The target is a PUB domain-containing protein from Araneidae.

Target sequence: MLDKQSLCRYMGDLISGNDSKVSRTAIETLLTIHRNILYNEKDVHFRAINPDNPNFNEKVWSVVPARMFMKKCGWVPAHNRIFFNSDEALVDIIEILLQYR

Starting antibody Fv, with heavy (H:) and light (L:) chains each numbered sequentially: VH: EVQLVESGGGVVQPGRSLRLSCAASGFNSSYYDIHWVRQAPGRGLEWVAVISVDGNEKHYVDSVKGRFTISRDNSKNTLYLQMNSLRAEDTAVYFCASRSKRGIRLSEYWGQGTLVTVSS VL: DIQMTQSPSSLSASVGDRVTITCRASQSVGAKLNWYQQKPGKAPNLLIFAYELLFSGVPSRFSGSGSGTEFTLTISSLQPEDFAAYYCLQSFQYPWTFGQGTRLEIK

Backbone model:
């Protein structure tokens, strides 16, 4: 069950705690990640991310509220990657991101 | 094949009651929020009511509060709209619609509507 | 209650035209803005949800955009089958409310 209140709080923290370029880049990257899953449901490649990838790390994973947002969405670590295996919350996640865009 | 079929519409006098049914087939309606939406002849769409998945949350447009009751019978895969104290302004085609965010995509189904005419 | 105002109320256009319909909310609806198409005598069909996400099976010539309280539906190249009424719907808070509708007619 998705905790929407915590997700909205993390988005608020992201915006209030960072300069607007940092927060906008994080939100747009999170949108891209989750829209890719929505539009490519049969391709499990989109459900796995290497958090040490420099581009992803700089834009999302090193930004504390954005990382916490992803963890609360249900991205869980396995080996050296993070994975998203839930479908029931995906539209809600995207709607929250679009609300704070 | 997924279907929603409304029934129970007809011509009634003001002050009378009607009970609309919405029979679901091809899916389990107990996993969906169910809405009623109406459209008066030649007019736009008006949202009327919702019953939540668990049946514990019901909401109505102000113009029908206290007169209309939405309900569900999950054992029959059927939704109901009890319409009491009907008024001329309740004259409309009534659609039932289901909506769920289960799975990767939004799921939404509509029936084709049933006509209610409130006339003396 | 959140009021949804569509413009224009009616629109005439030719096949191949780019058509834009606007919907304004009286207060923020977050991302919970939906677009519907309805043909005479038929139930509405969902086109767009979350103001920009394309519903399954909807042609890619339909797109949505907006933010805050102002949203647009765009048909990039109008086809003969697109003659219909179009409605926005906010699904942010109860009671849900539709816009008044836009009738799209062929010139």
């Amino acid at each position: 069950m998705l905790d929407k209140q915590s997700l909205c709080r993390y988005m608020g923290d992201l915006i209030s705690g960072n300069d607007s370029k940092v927060s906008r880049t994080a939100i747009e990257t999170l949108l891209t990640i989750h829209r890719n899953i929505l539009y490519n449901e049969k391709d499990v490649h989109f459900r796995a991310i290497n958090p040490d990838n420099p581009n992803f790390n700089e834009k999302v994973w090193s930004v504390v509220p954005a990382r916490m947002f992803m963890k609360k969405c249900g991205w869980v670590p396995a080996h050296n990657r993070i994975f998203f295996n839930s479908d029931e919350a995906l539209v809600d996640i995207i709607e929250i991101l679009l609300q704070y865009r | 094949e997924v279907q929603l079929v409304e029934s129970g519409g007809g011509v009634v006098q003001p002050g009378r009651s009607l009970r609309l049914s919405c029979a679901a087939s091809g899916f389990n309606s107990s996993y969906y929020d169910i809405h009623w939406v109406r459209q008066a002849p030649g007019r736009g769409l008006e949202w009327v009511a919702v019953i939540s998945v668990d049946g514990n949350e019901k909401h109505y447009v102000d113009s029908v509060k206290g007169r209309f009751t939405i309900s569900r019978d999950n054992s029959k895969n059927t939704l109901y709209l009890q319409m009491n104290s009907l008024r001329a302004e309740d004259t409309a085609v009534y659609f039932c619609a289901s909506r769920s965010k289960r799975g990767i995509r939004l799921s939404e189904y509509w029936g084709q509507g049933t006509l209610v005419t409130v006339s003396s | 209650d959140i009021q949804m105002t569509q413009s224009p109320s009616s629109l005439s256009a030719s096949v191949g035209d780019r058509v834009t319909i606007t919907c304004r909310a009286s207060q923020s609806v977050g991302a919970k803005l939906n677009w519907y198409q309805q043909k005479p005598g038929k139930a509405p069909n969902l086109l767009i949800f979350a103001y920009e996400l394309l519903f399954s099976g909807v042609p890619s010539r339909f797109s949505g955009s907006g933010s805050g309280t102002e949203f647009t539906l765009t048909i990039s190249s109008l086809q003969p089958e697109d003659f219909a009424a179009y409605y926005c719907l906010q699904s942010f808070q109860y009671p849900w409310t539709f816009g008044q509708g836009t009738r799209l007619e062929i010139k």

All structures and binding changes described here are computed predictions, not laboratory observations.

Q: In CDR-H3, H:I104 rests against the target's E41, D87 and L90. What is the expected binding outcome of H:I104G?

A: Probably improved binding, and the swap is kept. The side-chain contacts disappear, and the glycine forms a backbone-to-backbone hydrogen bond with target D87. Losing the side chain may let the loop settle more comfortably against the target.

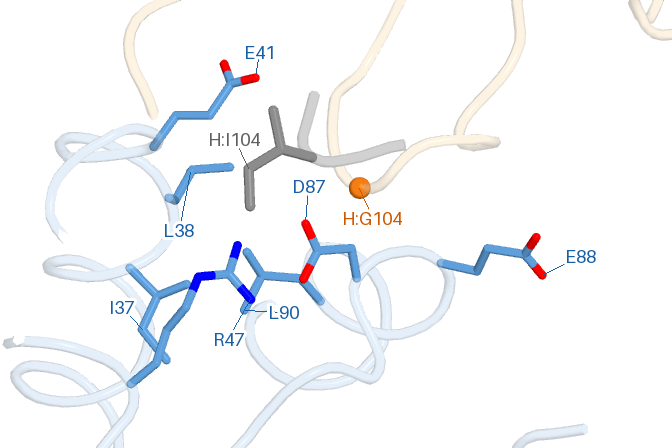
H:I104G is shown with the old side chain in gray, the new residue in orange and target residues, including E41, D87 and L90, in blue. Throughout, dashed lines are the polar contacts of just the one model drawn; a bond that most other predictions lack is treated as absent in the text.

Q: H:K101 in CDR-H3 touches target V91 and forms salt bridges with D92 and E95. Could you tell me whether H:K101M improves affinity over the best design so far?

A: No, predicted affinity drops. Methionine keeps the V91 contact but loses both salt bridges, and a new contact between L:A50 and target E95 does not compensate. This acidic patch probably needs a positive partner.

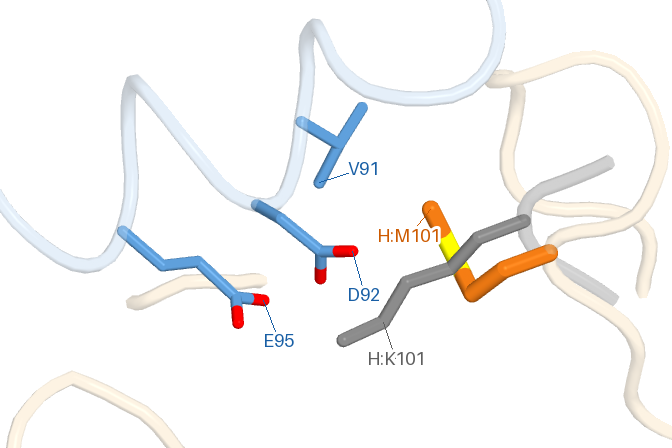
H:K101M is shown with target V91, D92 and E95.

Q: L:Y51 in CDR-L2 lies against target L98. Should I expect L:Y51R to leave binding intact, or change it?

A: Expect a change for the worse. Arginine still touches L98 and hydrogen-bonds to its backbone, but it brings a positive charge near the target's R101. Repulsion is a likely cost, and L:L53 also loses contact with target L38.

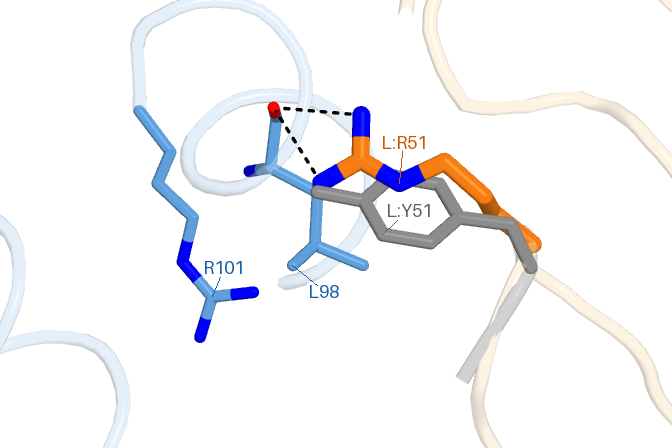
L:Y51R is shown with target L98 and R101.

Q: L:L53 in CDR-L2 nestles among the target's R35, L38 and I94. Does L:L53F make the binder stick better?

A: No, it makes predicted binding worse. Phenylalanine keeps those neighbors and also reaches target Y39 and L98, so the contacts alone do not explain the decline. The rigid ring may fit less comfortably than leucine.

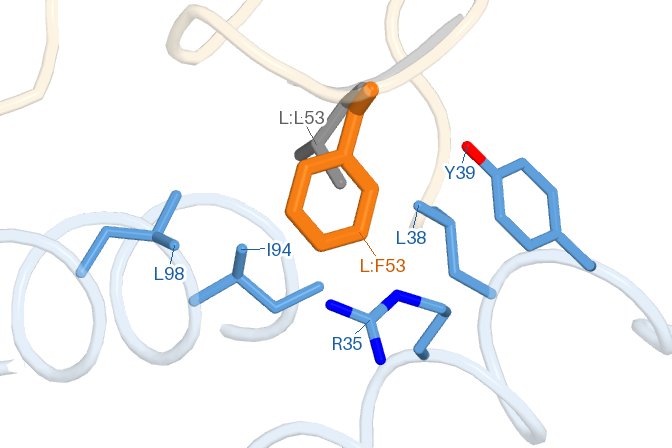
L:L53F is shown with target R35, L38, Y39, I94 and L98.

Q: H:G104 in CDR-H3 shares a backbone hydrogen bond with target D87. What is the expected binding outcome of H:G104L?

A: Probably diminished binding. Leucine retains that bond and adds contacts with target E41 and D87. The bond alone therefore seems insufficient to explain glycine's advantage, and a greasy side chain may be unwelcome beside these acidic residues.

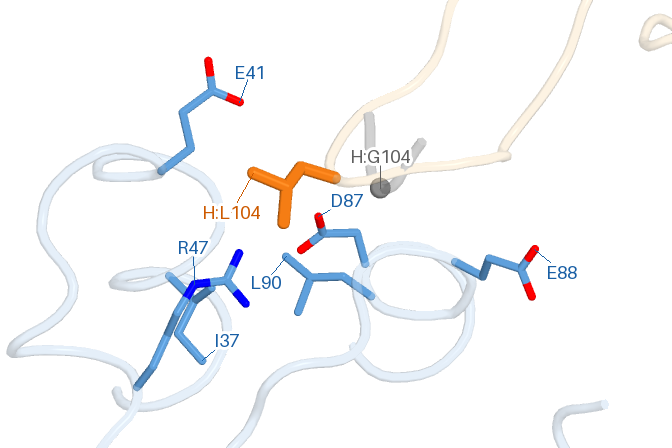
H:G104L is shown with target residues including E41, D87 and L90.

Q: L:A31 in CDR-L1 sits against target E95 and L98. Can you tell me whether L:A31W improves affinity?

A: No, computed affinity falls. Tryptophan additionally reaches target Q99, but L:K32 loses its salt bridge to E95 and L:L53 its contact with L38. The backbone bonding of H:G104 moves from target D87 to E88 and V91, and H:R105 approaches the like-charged target R47. Such scattered changes suggest that the bulky ring shifts the whole binder.

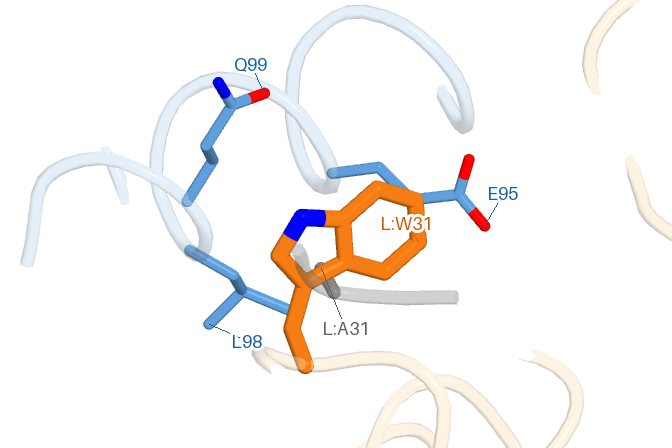
L:A31W is shown with target E95, L98 and Q99.

Q: L:L54 in CDR-L2 hydrogen-bonds through its backbone to target Y39. Should I expect L:L54W to preserve binding, or alter it?

A: Expect binding to stay about the same, so the best design so far stands. The hydrogen bond persists and tryptophan now leans on Y39, an added contact that appears to be worth little.

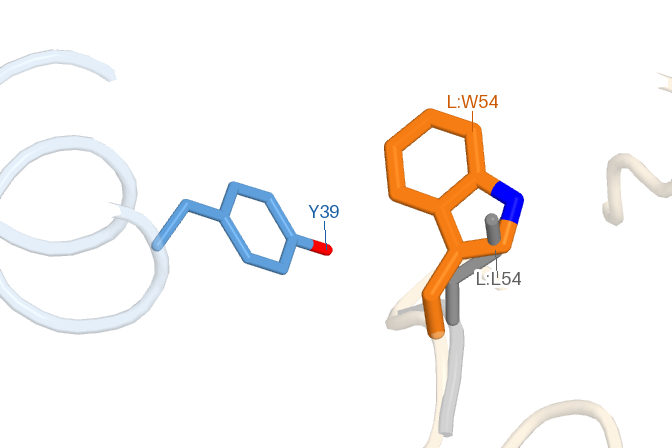
L:L54W is shown with target Y39.

Q: L:K32 in CDR-L1 forms a salt bridge with target E95. In your view, does L:K32S make the binder stick better?

A: No, modelled binding gets worse. Serine only grazes E95, and L:L53 loses contact with target L38. A short, neutral side chain cannot replace the charge pairing, which probably accounts for the loss.

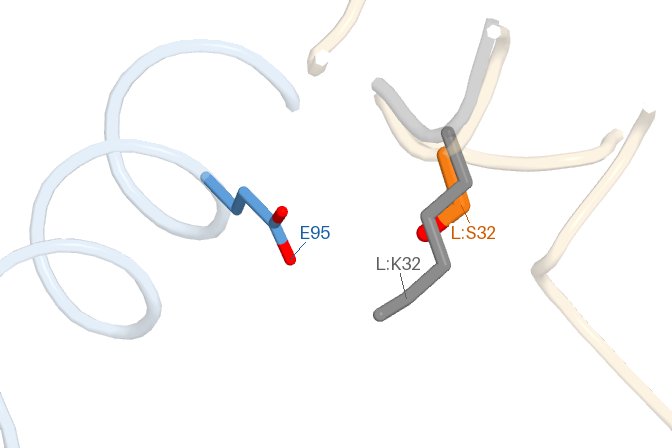
L:K32S is shown with target E95.

Q: The best design so far has H:G104 in CDR-H3 bonded to the backbone of target D87. What binding outcome is expected from H:G104V?

A: Probably weaker binding. Valine touches D87 without the hydrogen bond, and H:K101 loses its salt bridge to target E95. Isoleucine, leucine and valine all trail glycine, suggesting that hydrophobic bulk suits this spot poorly or that the loop needs glycine's flexibility.

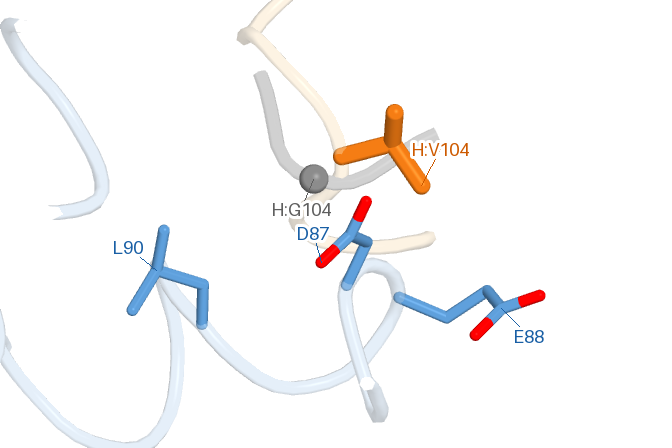
H:G104V is shown with target D87, E88 and L90.

Q: In CDR-L2, L:Y51 contacts target L98. Would you tell me whether L:Y51H improves affinity?

A: No, predicted affinity declines. Histidine still touches L98, so the contacts offer no clear explanation. Since arginine also falls short, tyrosine's larger aromatic ring may simply cover this surface better.

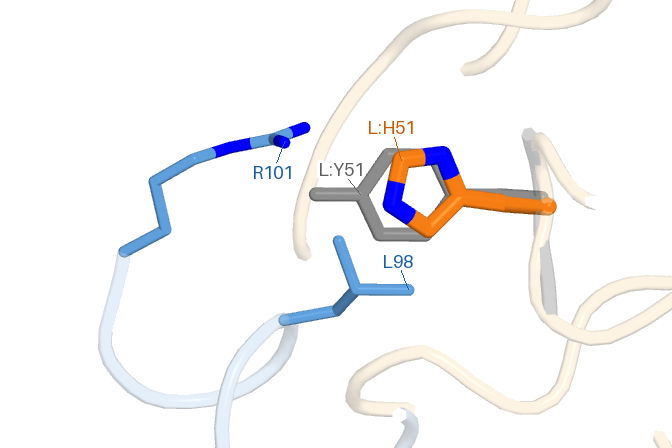
L:Y51H is shown with target L98 and R101.

Q: L:L54 in CDR-L2 meets target Y39 through a backbone hydrogen bond. Should I expect L:L54I to leave binding intact, or change it?

A: It is predicted to leave binding intact, and the swap is not carried forward. The bond remains, as is reasonable for a main-chain interaction. H:R105 comes near the positive target R47 with no evident net cost.

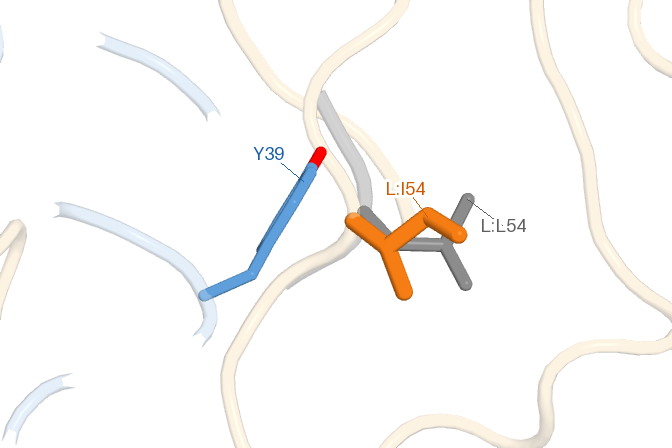
L:L54I is shown with target Y39.

Q: H:K101 in CDR-H3 lies on target V91 while pairing with D92 and E95. Does H:K101W help the binder stick?

A: No, it makes predicted binding far worse. As with methionine, the V91 contact survives, L:A50 gains contact with target E95, and both salt bridges vanish. The larger penalty may reflect the difficulty of fitting a bulky ring on top of losing the charge.

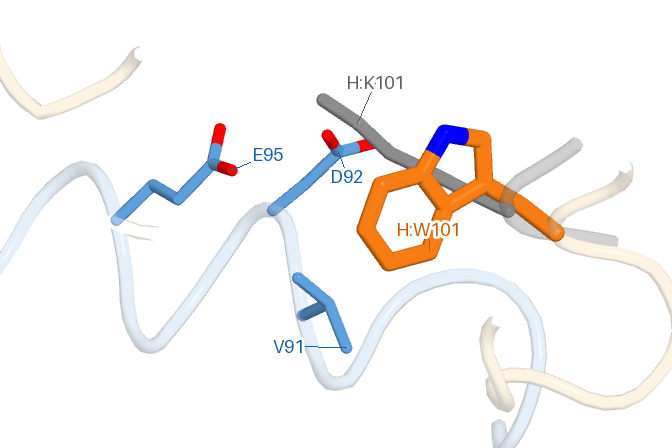
H:K101W is shown with target V91, D92 and E95.

Q: The framework residue L:F49 presses against target V91. What is the expected binding outcome of L:F49G?

A: Probably greatly diminished binding. This design cannot be placed reliably on the target, so its contacts are unknown. The ring may supply hydrophobic contact, support the neighboring CDR-L2, or both.

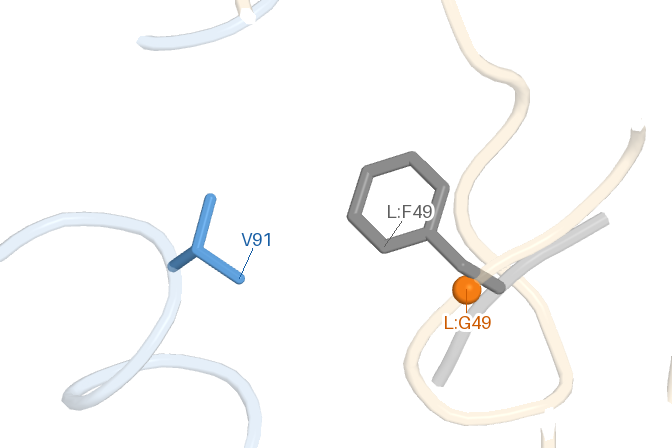
L:F49G is shown with target V91.

Q: The backbone of L:L54 in CDR-L2 hydrogen-bonds to target Y39. Could you tell me whether L:L54P improves affinity?

A: Yes, predicted affinity improves, and the swap joins H:I104G in the best design so far. The Y39 bond stays while L:L53 loses contact with target L38, which does not explain a gain. Unlike leucine, isoleucine or tryptophan, proline locks its backbone in a ring and may hold the loop in a suitable shape.

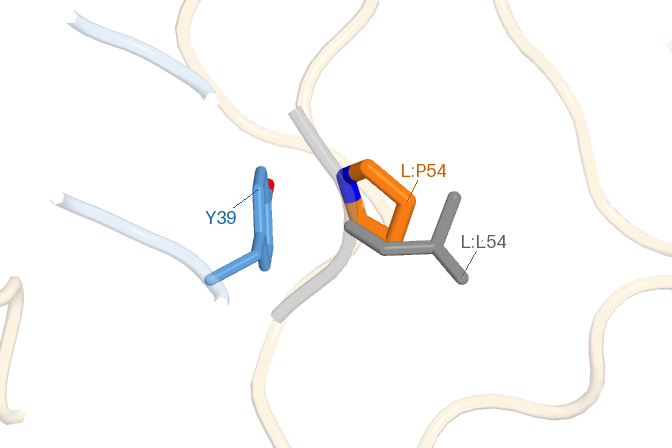
L:L54P is shown with target Y39.

Q: L:A50 in CDR-L2 only brushes target E95 and L98. Should I expect L:A50V to leave binding as it is, or change it?

A: Expect it to worsen. Valine makes fuller contact with both residues, but L:A31 loses its hold on them. The two binder positions seem to compete for the same stretch of helix.

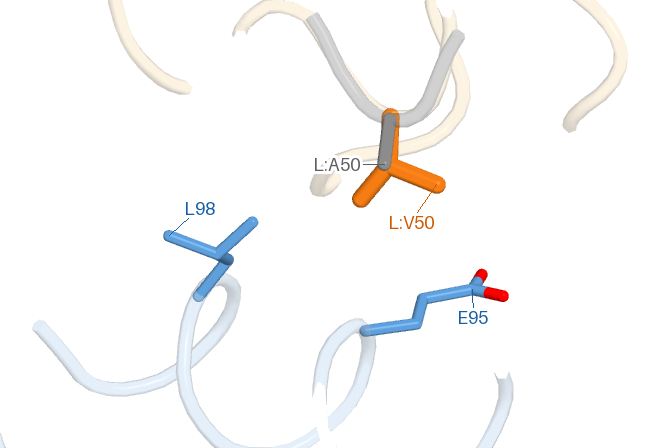
L:A50V is shown with target E95 and L98.

Q: H:G103 in CDR-H3 makes only glancing contact with target D87 and E88. Would you say H:G103F makes the binder stick better?

A: Yes, predicted binding improves greatly, and the swap is kept. Phenylalanine itself hardly reaches D87. However, H:R102 gains a backbone-to-backbone hydrogen bond with target E88, and L:L53 trades target I94 for L98. The benefit may come from reshaping the loop, since the ring's own contacts do not explain it.

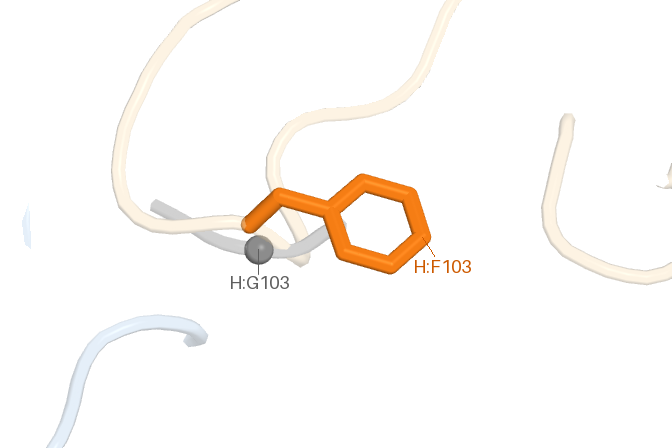
H:G103F is shown with no target residue close enough to be drawn.

Q: H:R102 in CDR-H3 now shares a backbone hydrogen bond with target E88. What is the expected binding outcome of H:R102K?

A: Probably unchanged binding, so arginine stays. Lysine loses the hydrogen bond but rests against E88. Keeping a long, positive side chain beside this acidic residue may be enough.

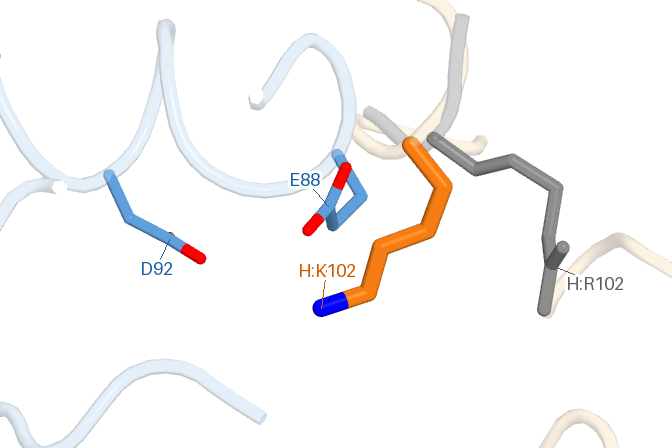
H:R102K is shown with target E88 and D92.

The best design overall carries H:G103F/H:I104G/L:L54P. It is predicted to bind far better than the starting antibody, and its interface is modelled with confidence.

Final sequence: VH: EVQLVESGGGVVQPGRSLRLSCAASGFNSSYYDIHWVRQAPGRGLEWVAVISVDGNEKHYVDSVKGRFTISRDNSKNTLYLQMNSLRAEDTAVYFCASRSKRFGRLSEYWGQGTLVTVSS VL: DIQMTQSPSSLSASVGDRVTITCRASQSVGAKLNWYQQKPGKAPNLLIFAYELPFSGVPSRFSGSGSGTEFTLTISSLQPEDFAAYYCLQSFQYPWTFGQGTRLEIK

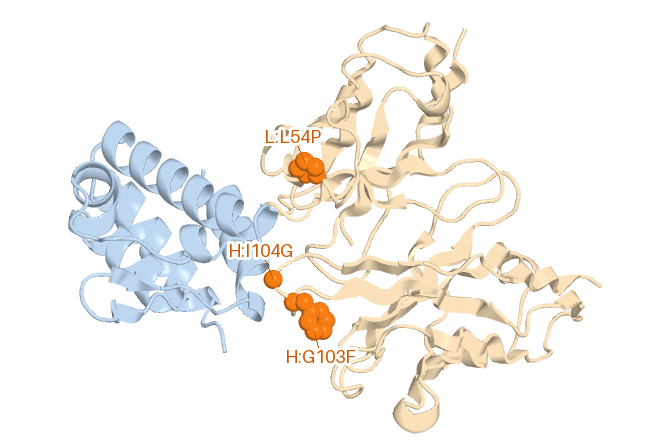
The whole final complex is shown with the target in pale blue, the binder in pale orange and the side chains that differ from the start as orange spheres.

Against this target, the predictions favor positive side chains facing the acidic helix: H:K101 pairs with target D92 and E95, and L:K32 with E95. The final model also has salt bridges from H:R105 to target E41 and from L:E52 to target R35 and R101, though no swap tests them. Around target L98, the predictions favor tyrosine at L:51, leucine at L:53 and small alanines at L:31 and L:50, along with the framework phenylalanine at L:49.

Loop shape appears to matter as well, since H:102, H:104 and L:54 all hydrogen-bond to the target through their backbones. The preferred residues are phenylalanine at H:103, glycine at H:104 and proline at L:54, with either arginine or lysine at H:102.

The predictions disfavor neutral replacements for the salt-bridging lysines, positive charge beside target R101, hydrophobic bulk at H:104 and removal of the L:F49 ring. They also argue against enlarging L:A31, L:A50 or L:L53, where the bigger side chains touch more of the target yet lower the predicted affinity.